The target is a CAP domain-containing protein from Nioella.

Target sequence: MRFQIVSLLAAALMTAGCMGSTTAPSATRAVPVSAPLGSHGGVVAMLNQQRSSAGLAPVSRSQQLDRVAMTHAQDQMQGGFFGHRGSNGSNVHARMQMAGYDACLSAENIAMGQTSEAAVMGDWMASSGHRANILHPRAEQVGFARAGEHWVMVLARPC

Starting binder sequence: MWRVRLPALAAGFTAEEDPERQREWERKAEEGRALLRRLLREAGFSEEAMRGIFIDTDDGTVFFSDEEHMERFARFIEEWERRQ

Every structure and outcome below is a computational prediction, and none has been tested in the laboratory.

## Round 1: A15G

The binder's loop residue A15 rests against target A107 and H136. What happens when A15G removes its methyl group?

Prediction: There is no real difference, and the starting design remains the current lead. The binder shifts, and the G15 backbone hydrogen-bonds to target N133 and H136, which may offset the lost packing.

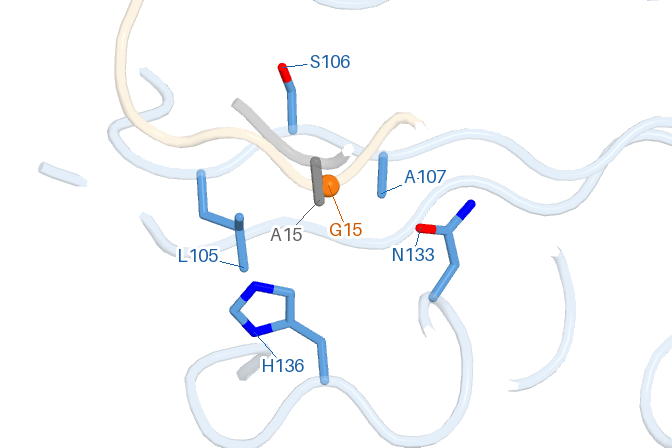
A15G near target A107, N133 and H136, with the old side chain in gray, the new residue in orange and target residues in blue. Here and below, any dashes link polar atoms that lie close in one sampled model; the description keeps to bonds found in a majority of the models.

## Round 2: F63L

F63, on the binder's third strand, lies against target F82. How does the smaller, nonaromatic side chain of F63L fare?

Prediction: It brings a gain and becomes the current lead. L63 still meets F82 in an adjusted pose, while binder R3 trades its salt bridge with target D123 for a hydrogen bond to the backbone of target M112. Leucine may let the strands settle more comfortably while keeping the hydrophobic contact.

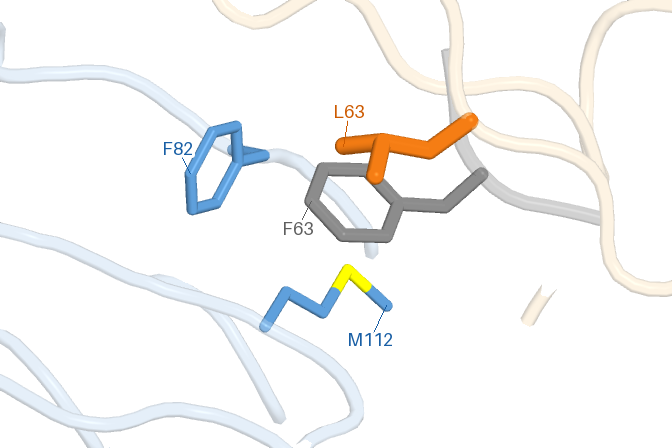
F63L beside target F82 and M112.

## Round 3: D56F and E78I

D56, on the binder's second strand, touches target F82, while E78 in the third helix has no lasting target contact. What follows when D56F and E78I make both hydrophobic?

Prediction: A large loss follows, and the binder can no longer be placed reliably. A phenyl ring may be too bulky at position 56, although E78I could contribute.

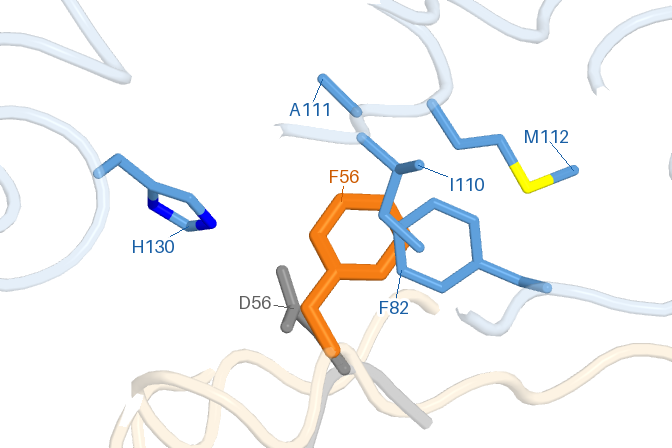
D56F laid onto the earlier pose, near target F82, I110 and H130.

## Round 4: W2F

W2, on the binder's first strand, makes no consistent contact with the target. Does the smaller ring of W2F matter?

Prediction: The variant comes out about level and is not kept. F2 also stays clear of the target. The pose moves and binder E26 loses its hydrogen bond to target N91, suggesting that this bond is dispensable.

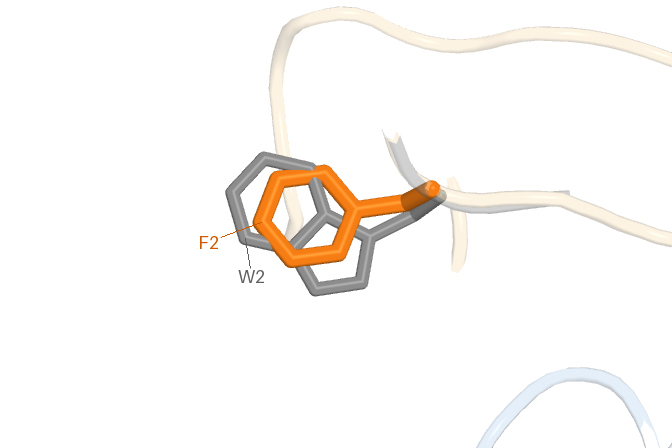
W2F with the old binder laid onto the new pose and no target residue near enough to draw.

## Round 5: W25F

In the binder's first helix, W25 leans on target H84. What is the effect of W25F?

Prediction: Little changes, so the current lead keeps W25. F25 reaches H84 from a shifted pose, so a single aromatic ring appears sufficient for this contact.

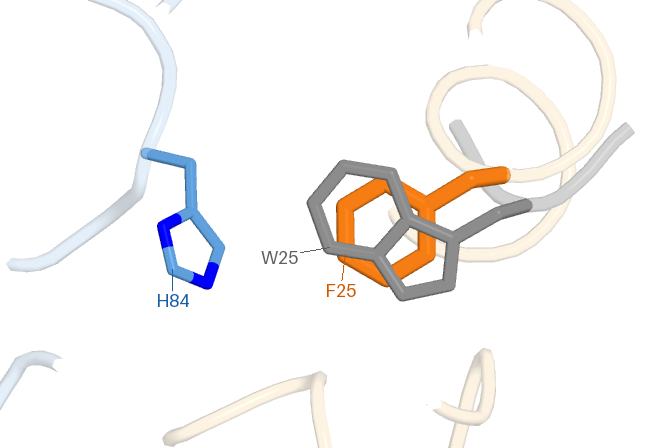
W25F next to target H84.

## Round 6: R5Y and D56G

R5Y alters a first-strand binder residue with no regular target partner, and D56G removes the side chain lying against target F82. How does the pair do?

Prediction: The loss is large, with no dependable binding pose. Glycine gives up the side-chain contact and may loosen the strand, but its effect cannot be separated from that of R5Y.

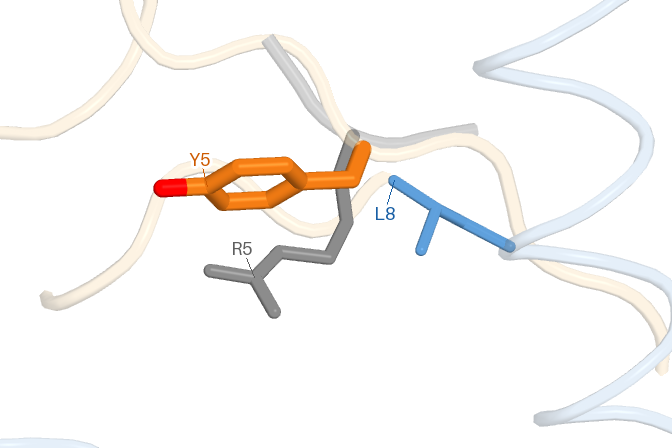
R5Y laid onto the earlier pose, near target L8.

## Round 7: F13M and F54H

In the current lead, loop residue F13 touches target H84, and second-strand F54 sits against target F81, F82 and M112. What comes of F13M with F54H?

Prediction: The result is roughly a tie, and neither change is kept. In a shifted pose, M13 meets target G129 and A132, while H54 retains only F82 and M112. Binder T14 now touches H84 and hydrogen-bonds to target N133 and the E108 backbone, but binder D58 loses its hydrogen bond to target H130. These effects may cancel.

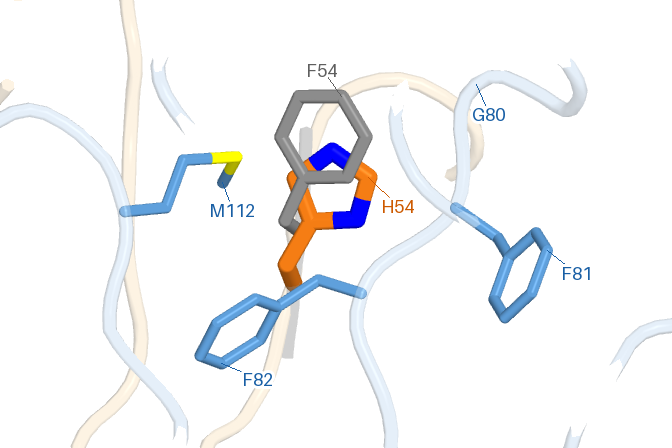
F54H among target G80, F81, F82 and M112.

## Round 8: R3Y and E16N

The binder's first-strand R3 hydrogen-bonds to the backbone of target M112, and its loop residue E16 grazes target S106. Where do R3Y and E16N leave the design?

Prediction: They produce a loss and are dropped. The binder moves, Y3 lies against target A30, and N16 forms a backbone-to-backbone hydrogen bond with S106. Losing the arginine's hydrogen bond may outweigh these contacts, though neither change is tested alone.

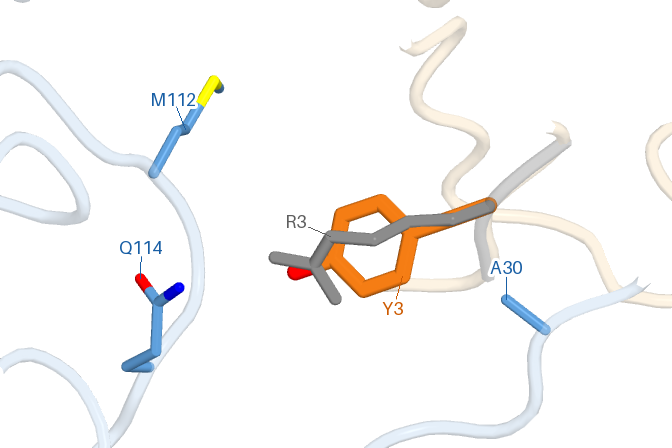
R3Y near target A30, M112 and Q114, with the old binder laid onto the new pose.

## Round 9: D56N and M70Q

D56N neutralizes the binder's aspartate beside target F82, and M70Q alters a third-helix residue that has no stable target contact. What is the outcome?

Prediction: The pair suffers a large loss. N56 still touches F82 and Q70 finds no partner, while the pose shifts and binder E26 loses its bond to target N91. That bond disappears harmlessly in round 4, so the contacts do not explain the result. The charge at position 56 may matter, or M70 may support the binder's fold.

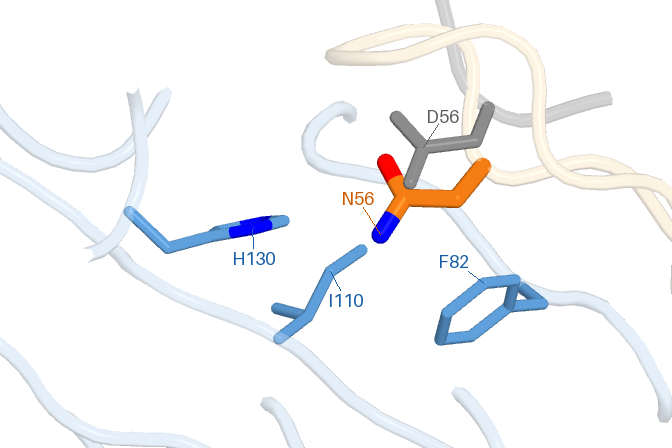
D56N beside target F82, I110 and H130.

## Round 10: F54P and L63N

On the binder's strands, F54 covers target F81, F82 and M112, and L63 also meets F82. What do F54P and L63N do together?

Prediction: They cause a large loss, leaving no trustworthy pose. Proline tends to disrupt strands and asparagine is a poor partner for a phenyl ring, so either could undo this hydrophobic patch.

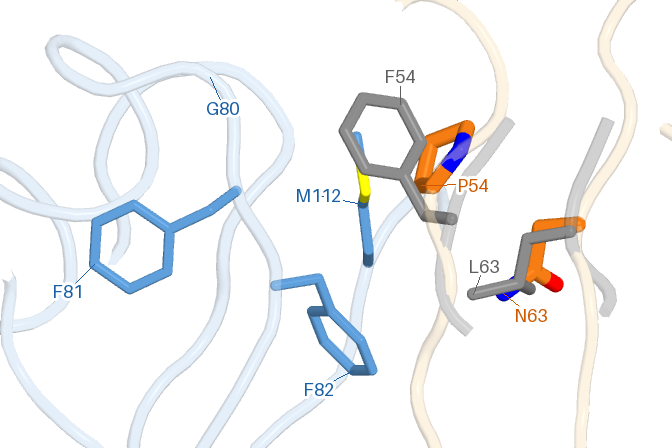
F54P and L63N laid onto the earlier pose, near target F81, F82 and M112.

## Round 11: M1G and E81G

M1, at the binder's N-terminus, rests on target M112, while third-helix E81 has no persistent target contact. How does the design respond to M1G and E81G?

Prediction: It shows a large loss. The pose changes, G1 only brushes target G113 and E149, and binder E26 lets go of target N91. The missing methionine-to-methionine packing is a plausible cause, although glycine could also weaken the helix.

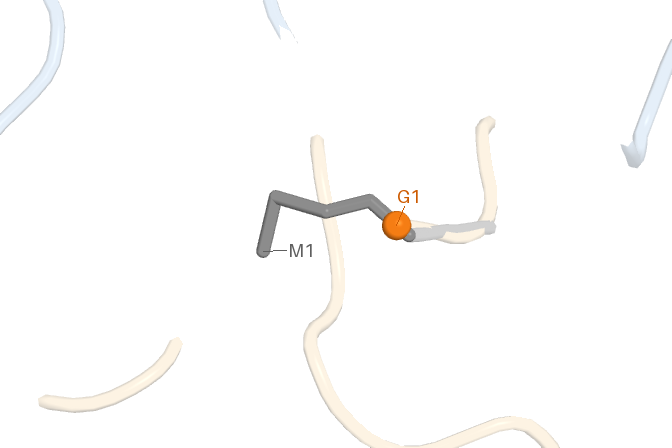
M1G with the old binder laid onto the new pose and no target residue within drawing range.

## Round 12: V4W

V4, on the binder's first strand, does not steadily touch the target. What happens when V4W enlarges it?

Prediction: The loss is large, and the binder's placement becomes uncertain. No lost V4 contact accounts for this. Tryptophan may crowd the binder's own fold or collide with nearby parts of the target.

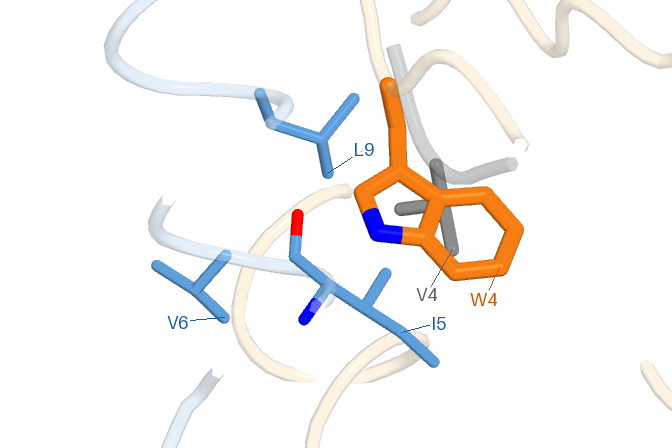
V4W laid onto the earlier pose, near target I5, V6 and L9.

## Round 13: F13N and D58I

In the binder's loops, F13 touches target H84, while D58 both contacts and hydrogen-bonds to target H84 and H130. How do F13N and D58I fare?

Prediction: The gain is large, and this variant becomes the current lead. N13 sits against target G129 and A132, I58 nestles against H84, G129 and H130, and binder D59 gains contact with H130. Isoleucine may suit the histidine rings by covering them without burying a charge, and the smaller N13 may give it room. Neither change can be credited alone.

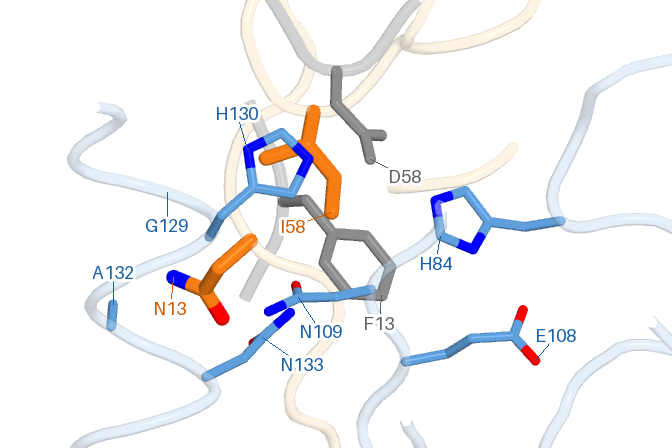
D58I and F13N near target H84, G129, H130 and A132.

## Round 14: E26N and D56V

The binder's first-helix E26 hydrogen-bonds to target N91, and its D56 now hydrogen-bonds to target H130 as well as touching F82. What results from E26N with D56V?

Prediction: A large loss results, with no reliable pose. Valine suits strands, but its side chain cannot hydrogen-bond to H130. Because the N91 bond seems dispensable, D56V is the likelier cause, though it is not isolated.

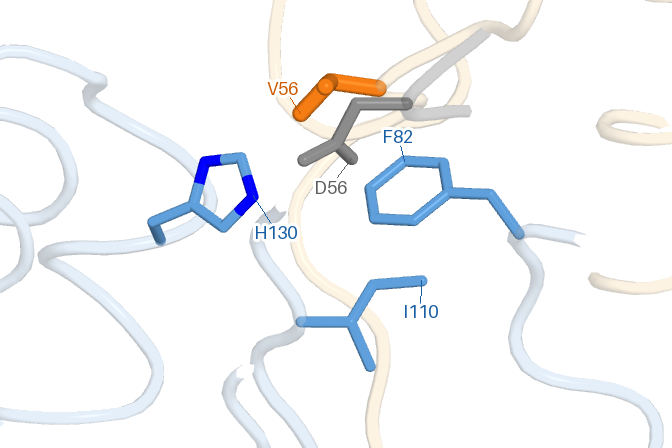
D56V laid onto the earlier pose, near target F82, I110 and H130.

## Round 15: L6V and S65R

Binder loop residues L6 and S65 both lack a regular target partner. What difference do L6V and S65R make?

Prediction: Together they give a gain, and both enter the current lead. R65 forms a salt bridge with target E149, V6 stays off the target, and binder F54 loses touch with target F81. The new charge pair is the likeliest explanation, but L6V may help within the fold.

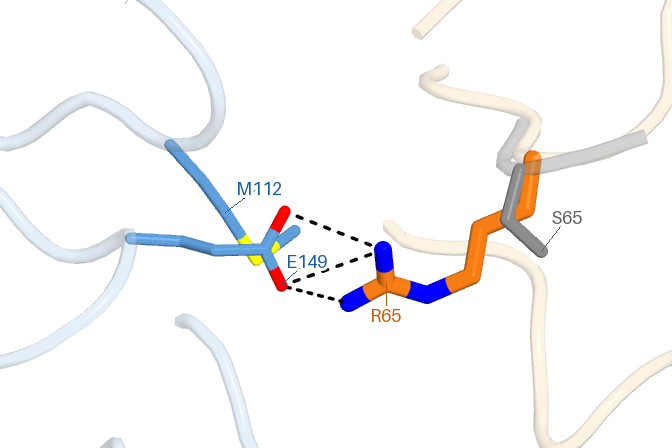
S65R near target M112 and E149.

## Round 16: F54I

Second-strand binder residue F54 now lies against target F82 and M112. How does the branched side chain of F54I compare?

Prediction: It brings a loss, so F54 stays. I54 keeps both partners, but binder L63 loses its own contacts with F82 and M112, while binder M70 picks up target Q4. The ring may help organize this patch, which would fit the tolerance of histidine in round 7.

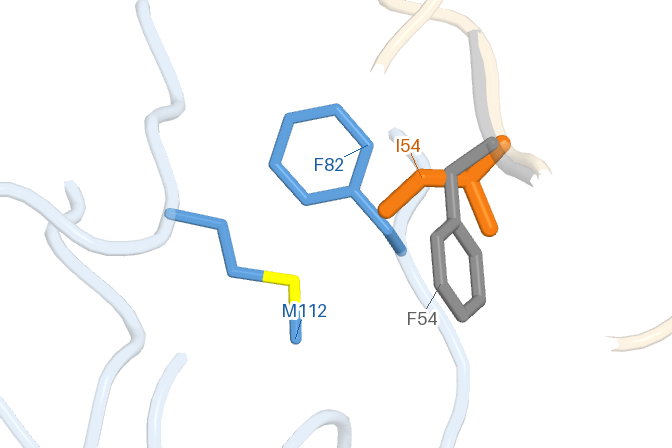
F54I near target F82 and M112, with the old binder laid onto the new pose.

## What the predictions favor

The best design carries F63L, F13N, D58I, L6V and S65R. It is a large predicted gain over the start, and its interface is modelled with confidence.

Final binder sequence: MWRVRVPALAAGNTAEEDPERQREWERKAEEGRALLRRLLREAGFSEEAMRGIFIDTIDGTVLFRDEEHMERFARFIEEWERRQ

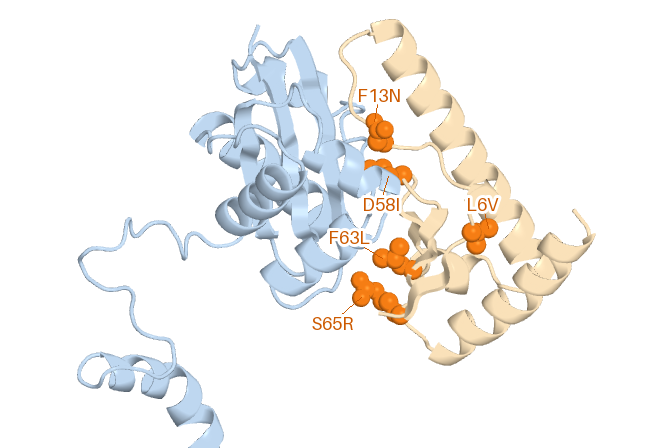
The whole final complex, with the target in pale blue, the binder in pale orange and side chains that differ from the start as orange spheres.

The predictions favor hydrophobic cover for target F82 and M112, supplied by a ring at binder position 54, leucine at 63 and probably methionine at 1. Around target H84, G129, H130 and A132, they favor the binder's nonpolar I58 paired with the compact N13, while either tryptophan or phenylalanine serves at position 25.

Polar contacts border these patches. Aspartate is the safest choice at binder position 56, beside target F82 and H130: every replacement accompanies a large predicted loss, though always with a second change. Binder R3 reaches the backbone of target M112, and binder residues 14 to 16 hydrogen-bond to target S106, E108 and N133. Opposite charges pair binder R65 with target E149, and binder E17, which is never varied, with target R138 and R157.

The predictions argue against a bulky residue at binder position 4 and isoleucine at 54. With less certainty, because the changes come in pairs, they also discourage glycine or proline in the contacting strands, a polar residue at 63, and giving up M1 or R3.